User: An asparagine on a helix of this bacterial monooxygenase sits amid hydrogen bonds from my antibody Fv. How is it held?

Target: MITAVVRYKLPSQIDHATCREHFHKIAPNFREVTGLISKHFVWSQSGWAGGVYQWEGIEDAKAFYTGPWLDGIIQRYGMKPQIDLYEVFAVTDNTSGKVELFKETVASK

Starting Fv: VH: QVQLVQSGAEVKKPGSSVKVSCKASGYNFLNYILSWVRQAPGQGLEWIGGILVNKDRTNYNAKFQGRVTITVDKSTTTAYMELSSLRSEDTAVYFCARRDLGSESLGLLVWGQGTTVTVSS VL: DIQMTQSPSSLSASVGDRVTITCKASQSIETGVAWYQQKPGKAPKFLIYAEDYRGSGVPDRFSGSGSGTDFTLTISSLQPEDFATYFCQQDDGTRATFGQGTKLEIK

Backbone model:
Amino acid sequence: MITAVVRYKLPSQIDHATCREHFHKIAPNFREVTGLISKHFVWSQSGWAGGVYQWEGIEDAKAFYTGPWLDGIIQRYGMKPQIDLYEVFAVTDNTSGKVELFKETVASK
Amino acid sequence: QVQLVQSGAEVKKPGSSVKVSCKASGYNFLNYILSWVRQAPGQGLEWIGGILVNKDRTNYNAKFQGRVTITVDKSTTTAYMELSSLRSEDTAVYFCARRDLGSESLGLLVWGQGTTVTVSS
Amino acid sequence: DIQMTQSPSSLSASVGDRVTITCKASQSIETGVAWYQQKPGKAPKFLIYAEDYRGSGVPDRFSGSGSGTDFTLTISSLQPEDFATYFCQQDDGTRATFGQGTKLEIK
């Protein structure tokens, strides 16, 4: 499992309400993305926004972040996003009451 | 570059079926929905249905439910739309079009050239 | 089921004019609206999603606006190549609905 943290700086014309409305408009398009477990569409008072993604594996994450999504982000925000990928060692999920422990998976590339 | 190339024109009799193909090329394995849209002569665009390619999951316009089948052959990157029990009002140009999942748009960004289907006695 | 109603059904304009085409949803929608241009005998061409997500090669004279039920495509300075039929579309992530089209003709 991979957690991806994506951040970009909002241009001054994109305020909190505009950011929220845009995320509402696009969120349905993330349904059924291959290998995507979940995405939180996030905004910060610092003027940064982005997404926190949970991926089944690194290959699907890399393919996504190098595909059409990237061009759309650059077009809308005028910058390359910051993308950090993290290997997940454990998950505590209090809604299900489960704790998952991940042993090392052989990640290709 | 990215292309959707459709099969050639078809002339069919009422009550028969037609199967239109849509070959995708010029792109890597992206998350997408392939949609079918038709346009009768002098009319607007009508959404028929779509397929979530990575899951082989279909969604159809209720108007066509029971007469349409959308499938994909992943090995040839080709989608198919089969419309059965044809009537004269099914005479139209049939388009395939692609929406990329997880993009900043829910628009149909890439379109095939269209396939003319004529239903006549 | 959401119906999309375009107006006007046809429009005559001159090169250089500012043109607006409207699309009204039967219910409030939270997603953006897509707009397409179609010339006779051709496939539709994706123009713009929402306000300013433009397709490849689409000039910035095309812009979108609106929310809720009322949406507008604007061409800020009409060019000869812009005479075509225009369609709006909503998509909720699973189902799509097109407007009836607006034919833009040279005056």

Expert: That is Asn29, and CDR-H3 holds it largely through backbone atoms. Antibody residues carry H: or L: for heavy or light chain, target residues have no prefix, and numbering is sequential along each chain. Every structure and outcome here comes from computation, not from an assay.

User: I'm tempted to drop H:Leu101→Thr with H:Ser105→His. Would I miss a better binder?

Expert: In CDR-H3, the leucine rests against Val33 and the serine's backbone bonds to Asn29. No, drop it; predicted binding declines. The mutant cannot be placed reliably, so contacts offer no explanation.

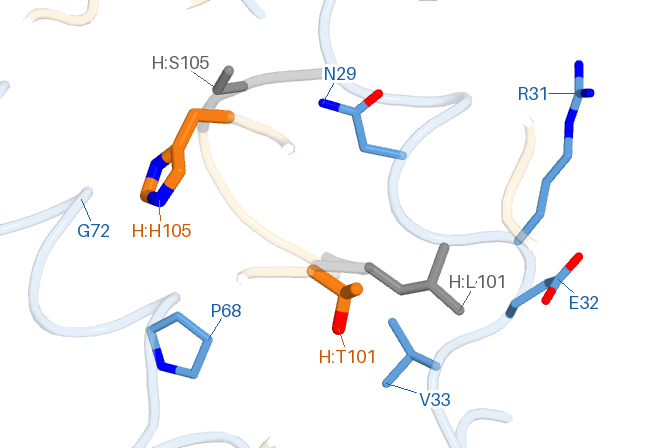
H:Leu101→Thr and H:Ser105→His near Asn29 and Val33, with old side chains gray, new ones orange and target residues blue. In every panel, a dashed line is a polar contact in that particular model; a bond that most other predictions lack is treated as absent in the text.

User: Does H:Ser103→Thr with L:Arg54→Tyr leave affinity intact?

Expert: The CDR-H3 serine bonds to Asn29 through backbone and side chain; the CDR-L2 arginine grazes Gln75. Predicted affinity actually increases, making this the best design so far. Threonine keeps both bonds and reaches Pro68, while the tyrosine's backbone bonds to Gln75, though L:Tyr49 loses its bond to Lys25. The added methyl may supply useful packing, but either mutation could be responsible.

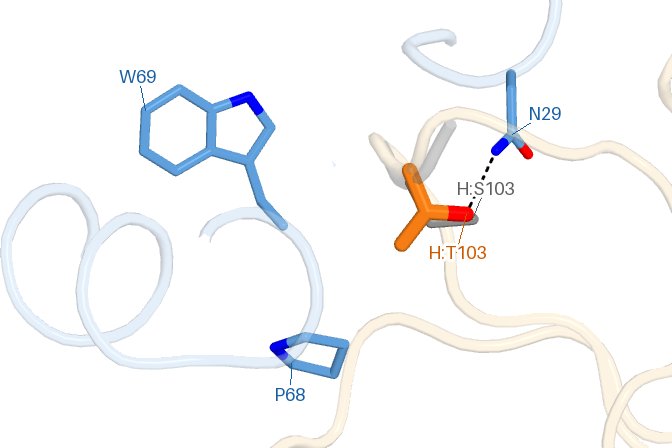
H:Ser103→Thr beside Asn29, Pro68 and Trp69.

User: On that design, does H:Leu101→Ser with H:Glu104→Phe favour binding or disfavour it?

Expert: The leucine contacts Val33; the glutamate hydrogen-bonds to His22 and lies against Gly72. The pair strongly disfavours predicted binding. No dependable pose emerges, though both mutants that make H:Leu101 small and polar fare badly, hinting that its hydrophobic contact matters.

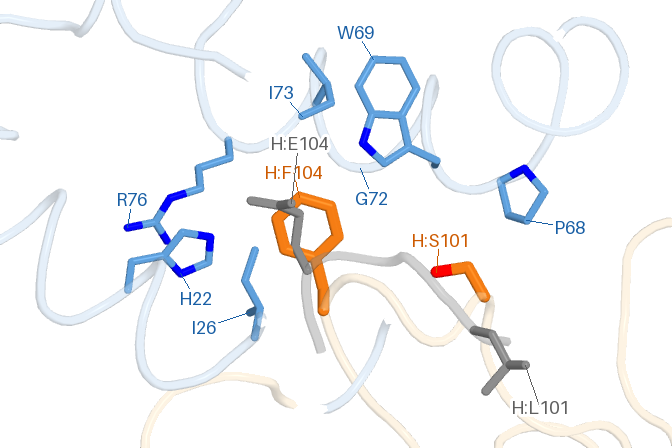
H:Glu104→Phe and H:Leu101→Ser with His22, Ile26 and Gly72.

User: Would skipping H:Glu104→Thr with H:Ser105→Val cost me a better binder?

Expert: These replace the His22 partner and a backbone partner of Asn29. No, skip it; modelled binding weakens. Valine keeps the backbone bond, while threonine touches His22 and Ile26 without hydrogen bonding. Losing the His22 bond is a plausible cause.

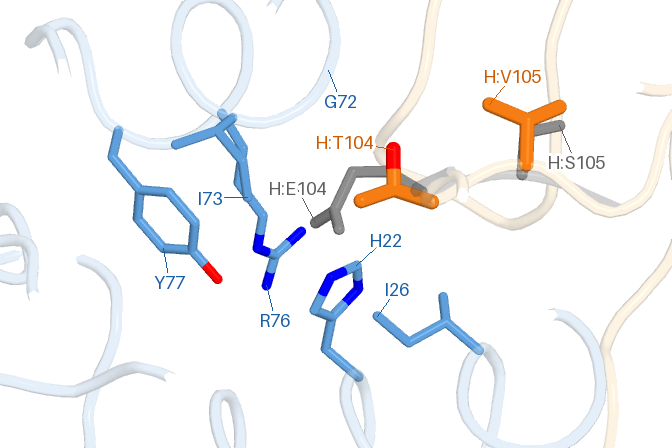
H:Glu104→Thr and H:Ser105→Val near His22, Ile26 and Arg76.

User: Does affinity survive H:Gly102→Tyr with L:Tyr53→Gln?

Expert: The glycine bonds to Asn29 backbone to backbone; the CDR-L2 tyrosine skims Gly72 and Gln75. No, computed affinity drops sharply. The mutant's placement is uncertain, but a ring may not fit where the loop approaches the target so closely.

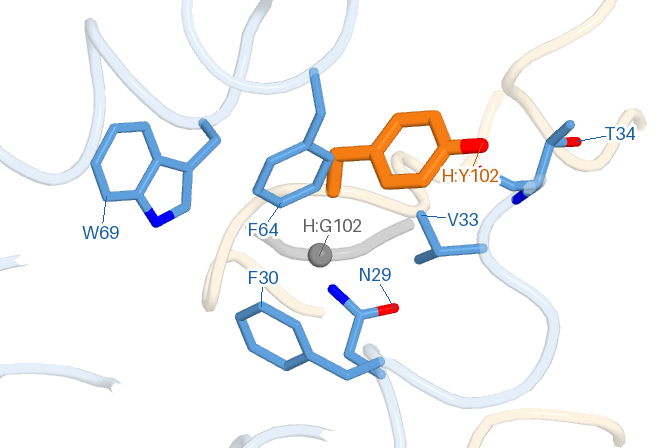
H:Gly102→Tyr overlaid on the earlier design's pose, near Asn29, Phe30 and Trp69.

User: Is binding favoured or disfavoured by H:Asn54→Arg with L:Tyr49→Arg?

Expert: The CDR-H2 asparagine bonds to Thr34, and the framework tyrosine brushes Lys25 and Ile26. Strongly disfavoured, the prediction says. H:Arg54 still bonds to Thr34, but L:Arg49 finds no stable partner. H:Asn31 loses a bond to Thr34, and H:Asp100 and H:Thr103 each lose one to Asn29, suggesting that the long cationic side chains disturb the wider fit.

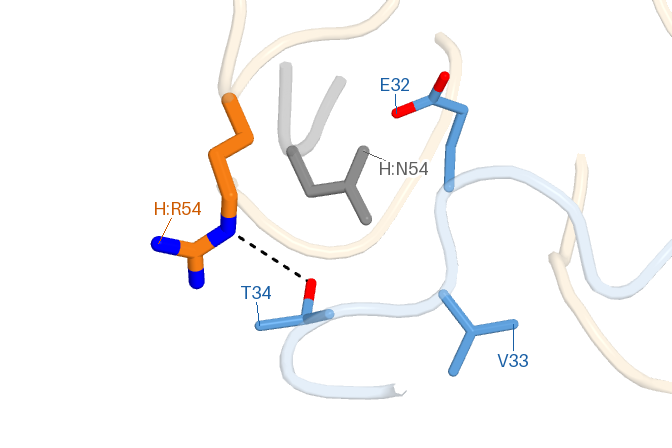
H:Asn54→Arg beside Glu32, Val33 and Thr34.

User: If I leave out H:Asn54→Gly with L:Asp52→Gly, do I miss an improvement?

Expert: The asparagine bonds to Thr34, and the CDR-L2 aspartate forms a salt bridge with Arg76. No, it is expected to bind about the same, and is not carried forward. The glycines only graze Thr34 and Gln75 respectively, so neither original side chain seems essential in this design.

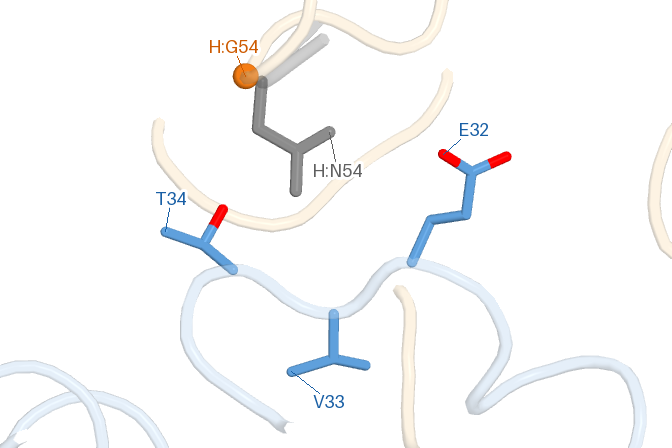
H:Asn54→Gly next to Glu32, Val33 and Thr34.

User: Does H:Leu106→Thr with L:Gly32→Tyr preserve affinity?

Expert: The CDR-H3 leucine leans on Asn29, and the CDR-L1 glycine just reaches Lys25. No, predicted affinity falls steeply. Threonine still meets Asn29, tyrosine packs against Lys25, and H:Glu104 gains contacts, including an Arg76 salt bridge. However, H:Arg99 and H:Asp100 lose bonds to Asn29, and H:Asn31 loses one to Thr34. The new contacts apparently cannot replace that network.

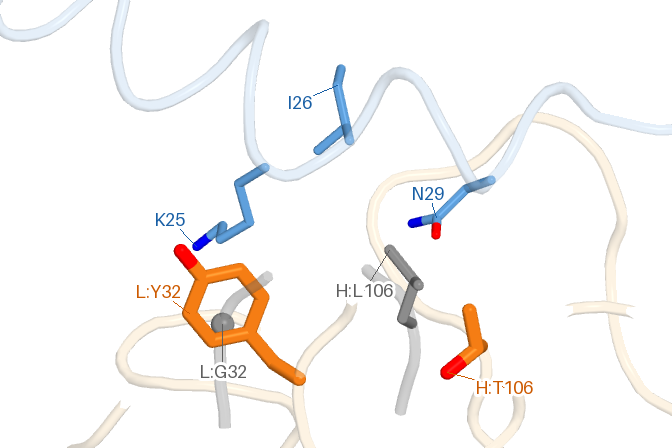
H:Leu106→Thr and L:Gly32→Tyr with Lys25, Ile26 and Asn29.

User: Does H:Gly102→Phe with L:Thr94→Trp help binding or hinder it?

Expert: The glycine pairs with Asn29's backbone, while the CDR-L3 threonine lightly touches Arg31. It greatly hinders modelled binding, leaving no trustworthy pose. A second poor result with a ring replacing H:Gly102 suggests crowding, although neither mutant changes it alone.

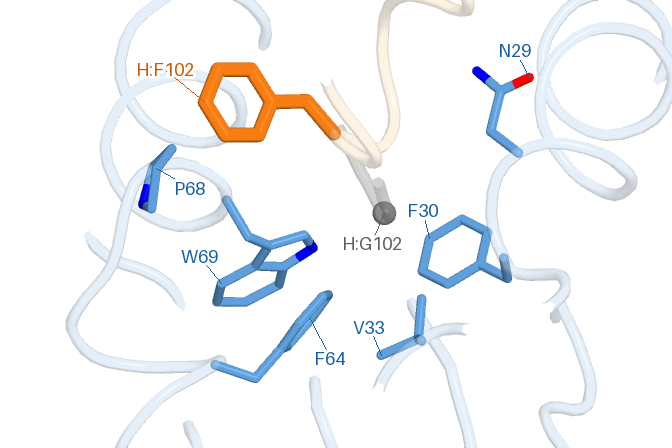
H:Gly102→Phe among Asn29, Phe30, Phe64 and Trp69.

User: I might cut H:Asn31→Asp with H:Val53→Leu. Would I lose a better binder?

Expert: The CDR-H1 asparagine touches Val33 and bonds to Thr34's backbone and side chain; the CDR-H2 valine has no consistent contact. No, predicted binding is about level, so neither mutation is kept. Aspartate reproduces those contacts, probably through its similar shape, and leucine stays unengaged. H:Tyr27 gains contact with Pro68, without evident benefit.

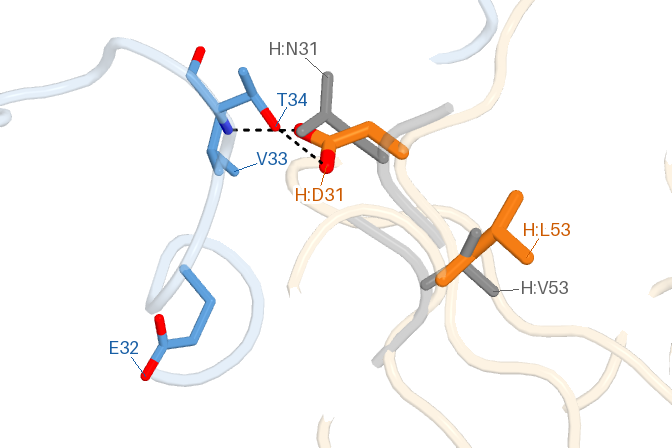
H:Asn31→Asp and H:Val53→Leu near Val33 and Thr34.

User: Is affinity unchanged by H:Asn28→Thr with L:Tyr53→Phe?

Expert: This CDR-H1 asparagine has no lasting target contact, and the tyrosine skims Gly72 and Gln75. No, computed affinity rises, and both mutations join the best design so far. Threonine also lacks a partner, while phenylalanine settles against Gln75. Removing the hydroxyl may improve ring packing, though an indirect contribution from threonine remains possible.

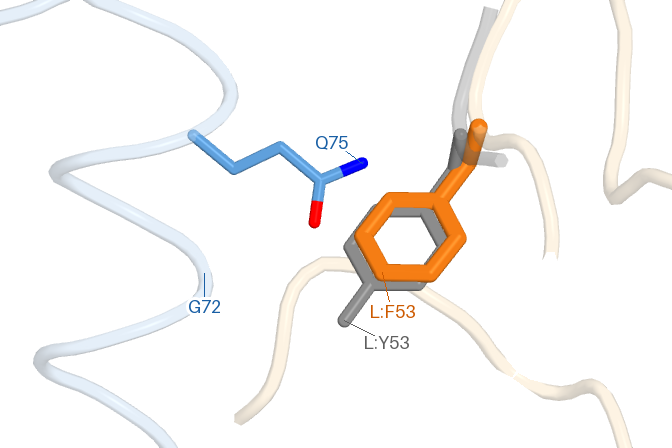
L:Tyr53→Phe beside Gly72 and Gln75.

User: Which way does H:Asn54→Tyr with L:Tyr54→Ser push binding?

Expert: Here the asparagine bonds to Thr34 and Glu32's backbone, while L:Tyr54 grazes Gln75. Toward weaker binding, as modelled. H:Tyr54 rests on Thr34 without either bond; L:Ser54's backbone bonds to Gln75, and L:Tyr49 regains its Lys25 bond. Since glycine is tolerated in place of H:Asn54, bulk may matter more than the lost bonds.

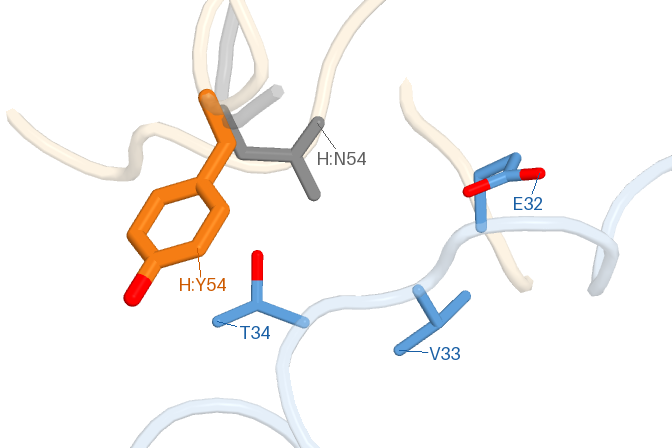
H:Asn54→Tyr alongside Glu32, Val33 and Thr34.

User: I'm inclined to drop H:Phe29→Tyr with H:Leu108→Met. Would I be missing something better?

Expert: The CDR-H1 phenylalanine sits against Pro68; the CDR-H3 leucine has no regular target partner. Yes, keep it; it is predicted to bind better and becomes the best design so far. Tyrosine stays on Pro68 and methionine remains unengaged. Elsewhere, H:Leu101 gains contact with Glu32, and L:Asp52 with His22, including a hydrogen bond. The interface may settle differently, but the mutated residues' own contacts do not explain the gain.

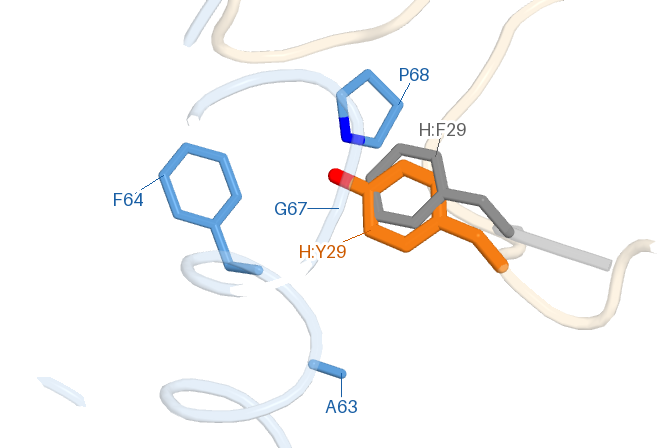
H:Phe29→Tyr near Ala63, Phe64, Gly67 and Pro68.

User: Does affinity hold with H:Tyr29→Leu and L:Asp52→His?

Expert: The tyrosine covers Pro68. The aspartate now bonds to His22, forms a salt bridge with Lys25 and bonds through its backbone to Arg76. No, expected affinity drops. Leucine only brushes Ala63, Gly67 and Pro68, and histidine keeps just the His22 packing, although L:Glu51 takes up a Lys25 salt bridge. Poorer packing on the proline, the lost polar contacts, or both could account for it.

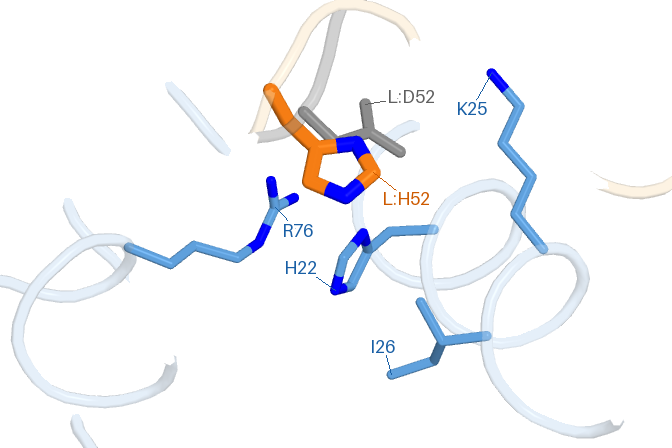
L:Asp52→His among His22, Lys25, Ile26 and Arg76.

User: Does H:Asn31→Arg with L:Tyr49→Pro favour binding or disfavour it?

Expert: The asparagine touches Val33 and bonds to Thr34; the tyrosine lightly contacts Lys25 and Ile26. It heavily disfavours predicted binding. Arginine forms a salt bridge with Asp60 but no longer bonds to Thr34, and proline has no stable contact. H:Asn54 and H:Lys55 lose contacts with Glu32, and H:Asp100 its Asn29 bond. Arginine may be too long here, or proline may distort the framework.

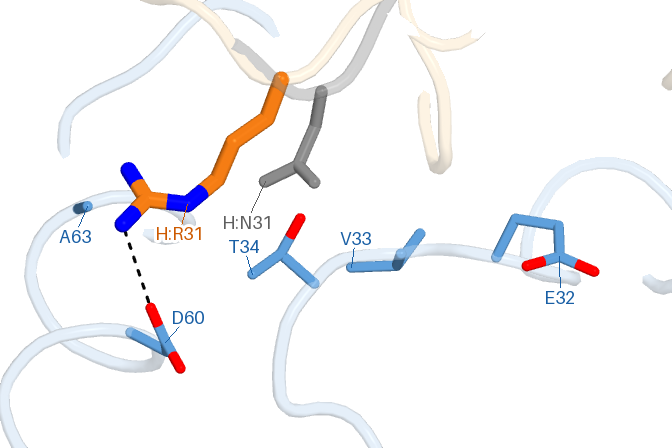
H:Asn31→Arg with Val33, Thr34 and Asp60.

User: Which design is best overall, and what does this target want?

Expert: It carries H:Asn28→Thr, H:Phe29→Tyr, H:Ser103→Thr, H:Leu108→Met, L:Tyr53→Phe and L:Arg54→Tyr, and is predicted to bind far better than the start, with a confidently modelled interface.

Its sequence: VH: QVQLVQSGAEVKKPGSSVKVSCKASGYTYLNYILSWVRQAPGQGLEWIGGILVNKDRTNYNAKFQGRVTITVDKSTTTAYMELSSLRSEDTAVYFCARRDLGTESLGMLVWGQGTTVTVSS VL: DIQMTQSPSSLSASVGDRVTITCKASQSIETGVAWYQQKPGKAPKFLIYAEDFYGSGVPDRFSGSGSGTDFTLTISSLQPEDFATYFCQQDDGTRATFGQGTKLEIK

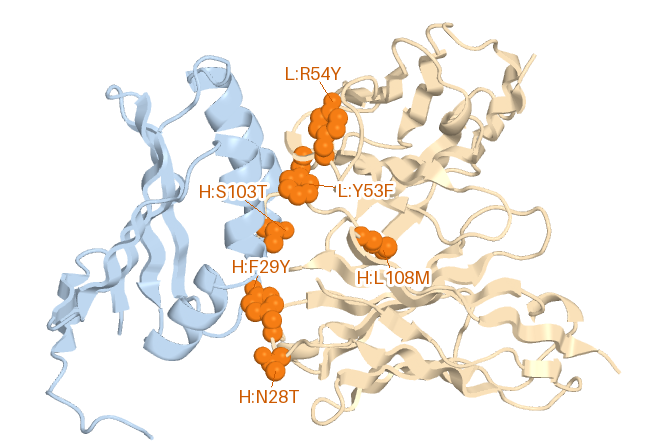
The whole final complex, with the target pale blue, the binder pale orange and side chains that differ from the start as orange spheres.

The predictions favour a CDR-H3 wrapped around Asn29, using the side chains of H:Arg99 and H:Thr103 and several backbone bonds. That loop seems best served by hydrophobic H:Leu101 and H:Leu106, tiny H:Gly102, and H:Glu104 bonding to His22. Nearby, they favour asparagine or aspartate at H:31 for Thr34 and a small residue at H:54, with basic H:Lys55 and H:Arg57 facing Glu32. At the edges, the preferred design puts aromatic rings at H:29 and L:53 against Pro68 and Gln75, and acidic L:Asp52 by His22 and Lys25.

They argue against rings at H:102, small polar residues at H:101, bulky ones at H:31 or H:54, and arginine or proline at L:49. Because the mutations come in pairs, each preference is an inference, but no new contact here makes up for losing hydrogen bonds to both Asn29 and Thr34.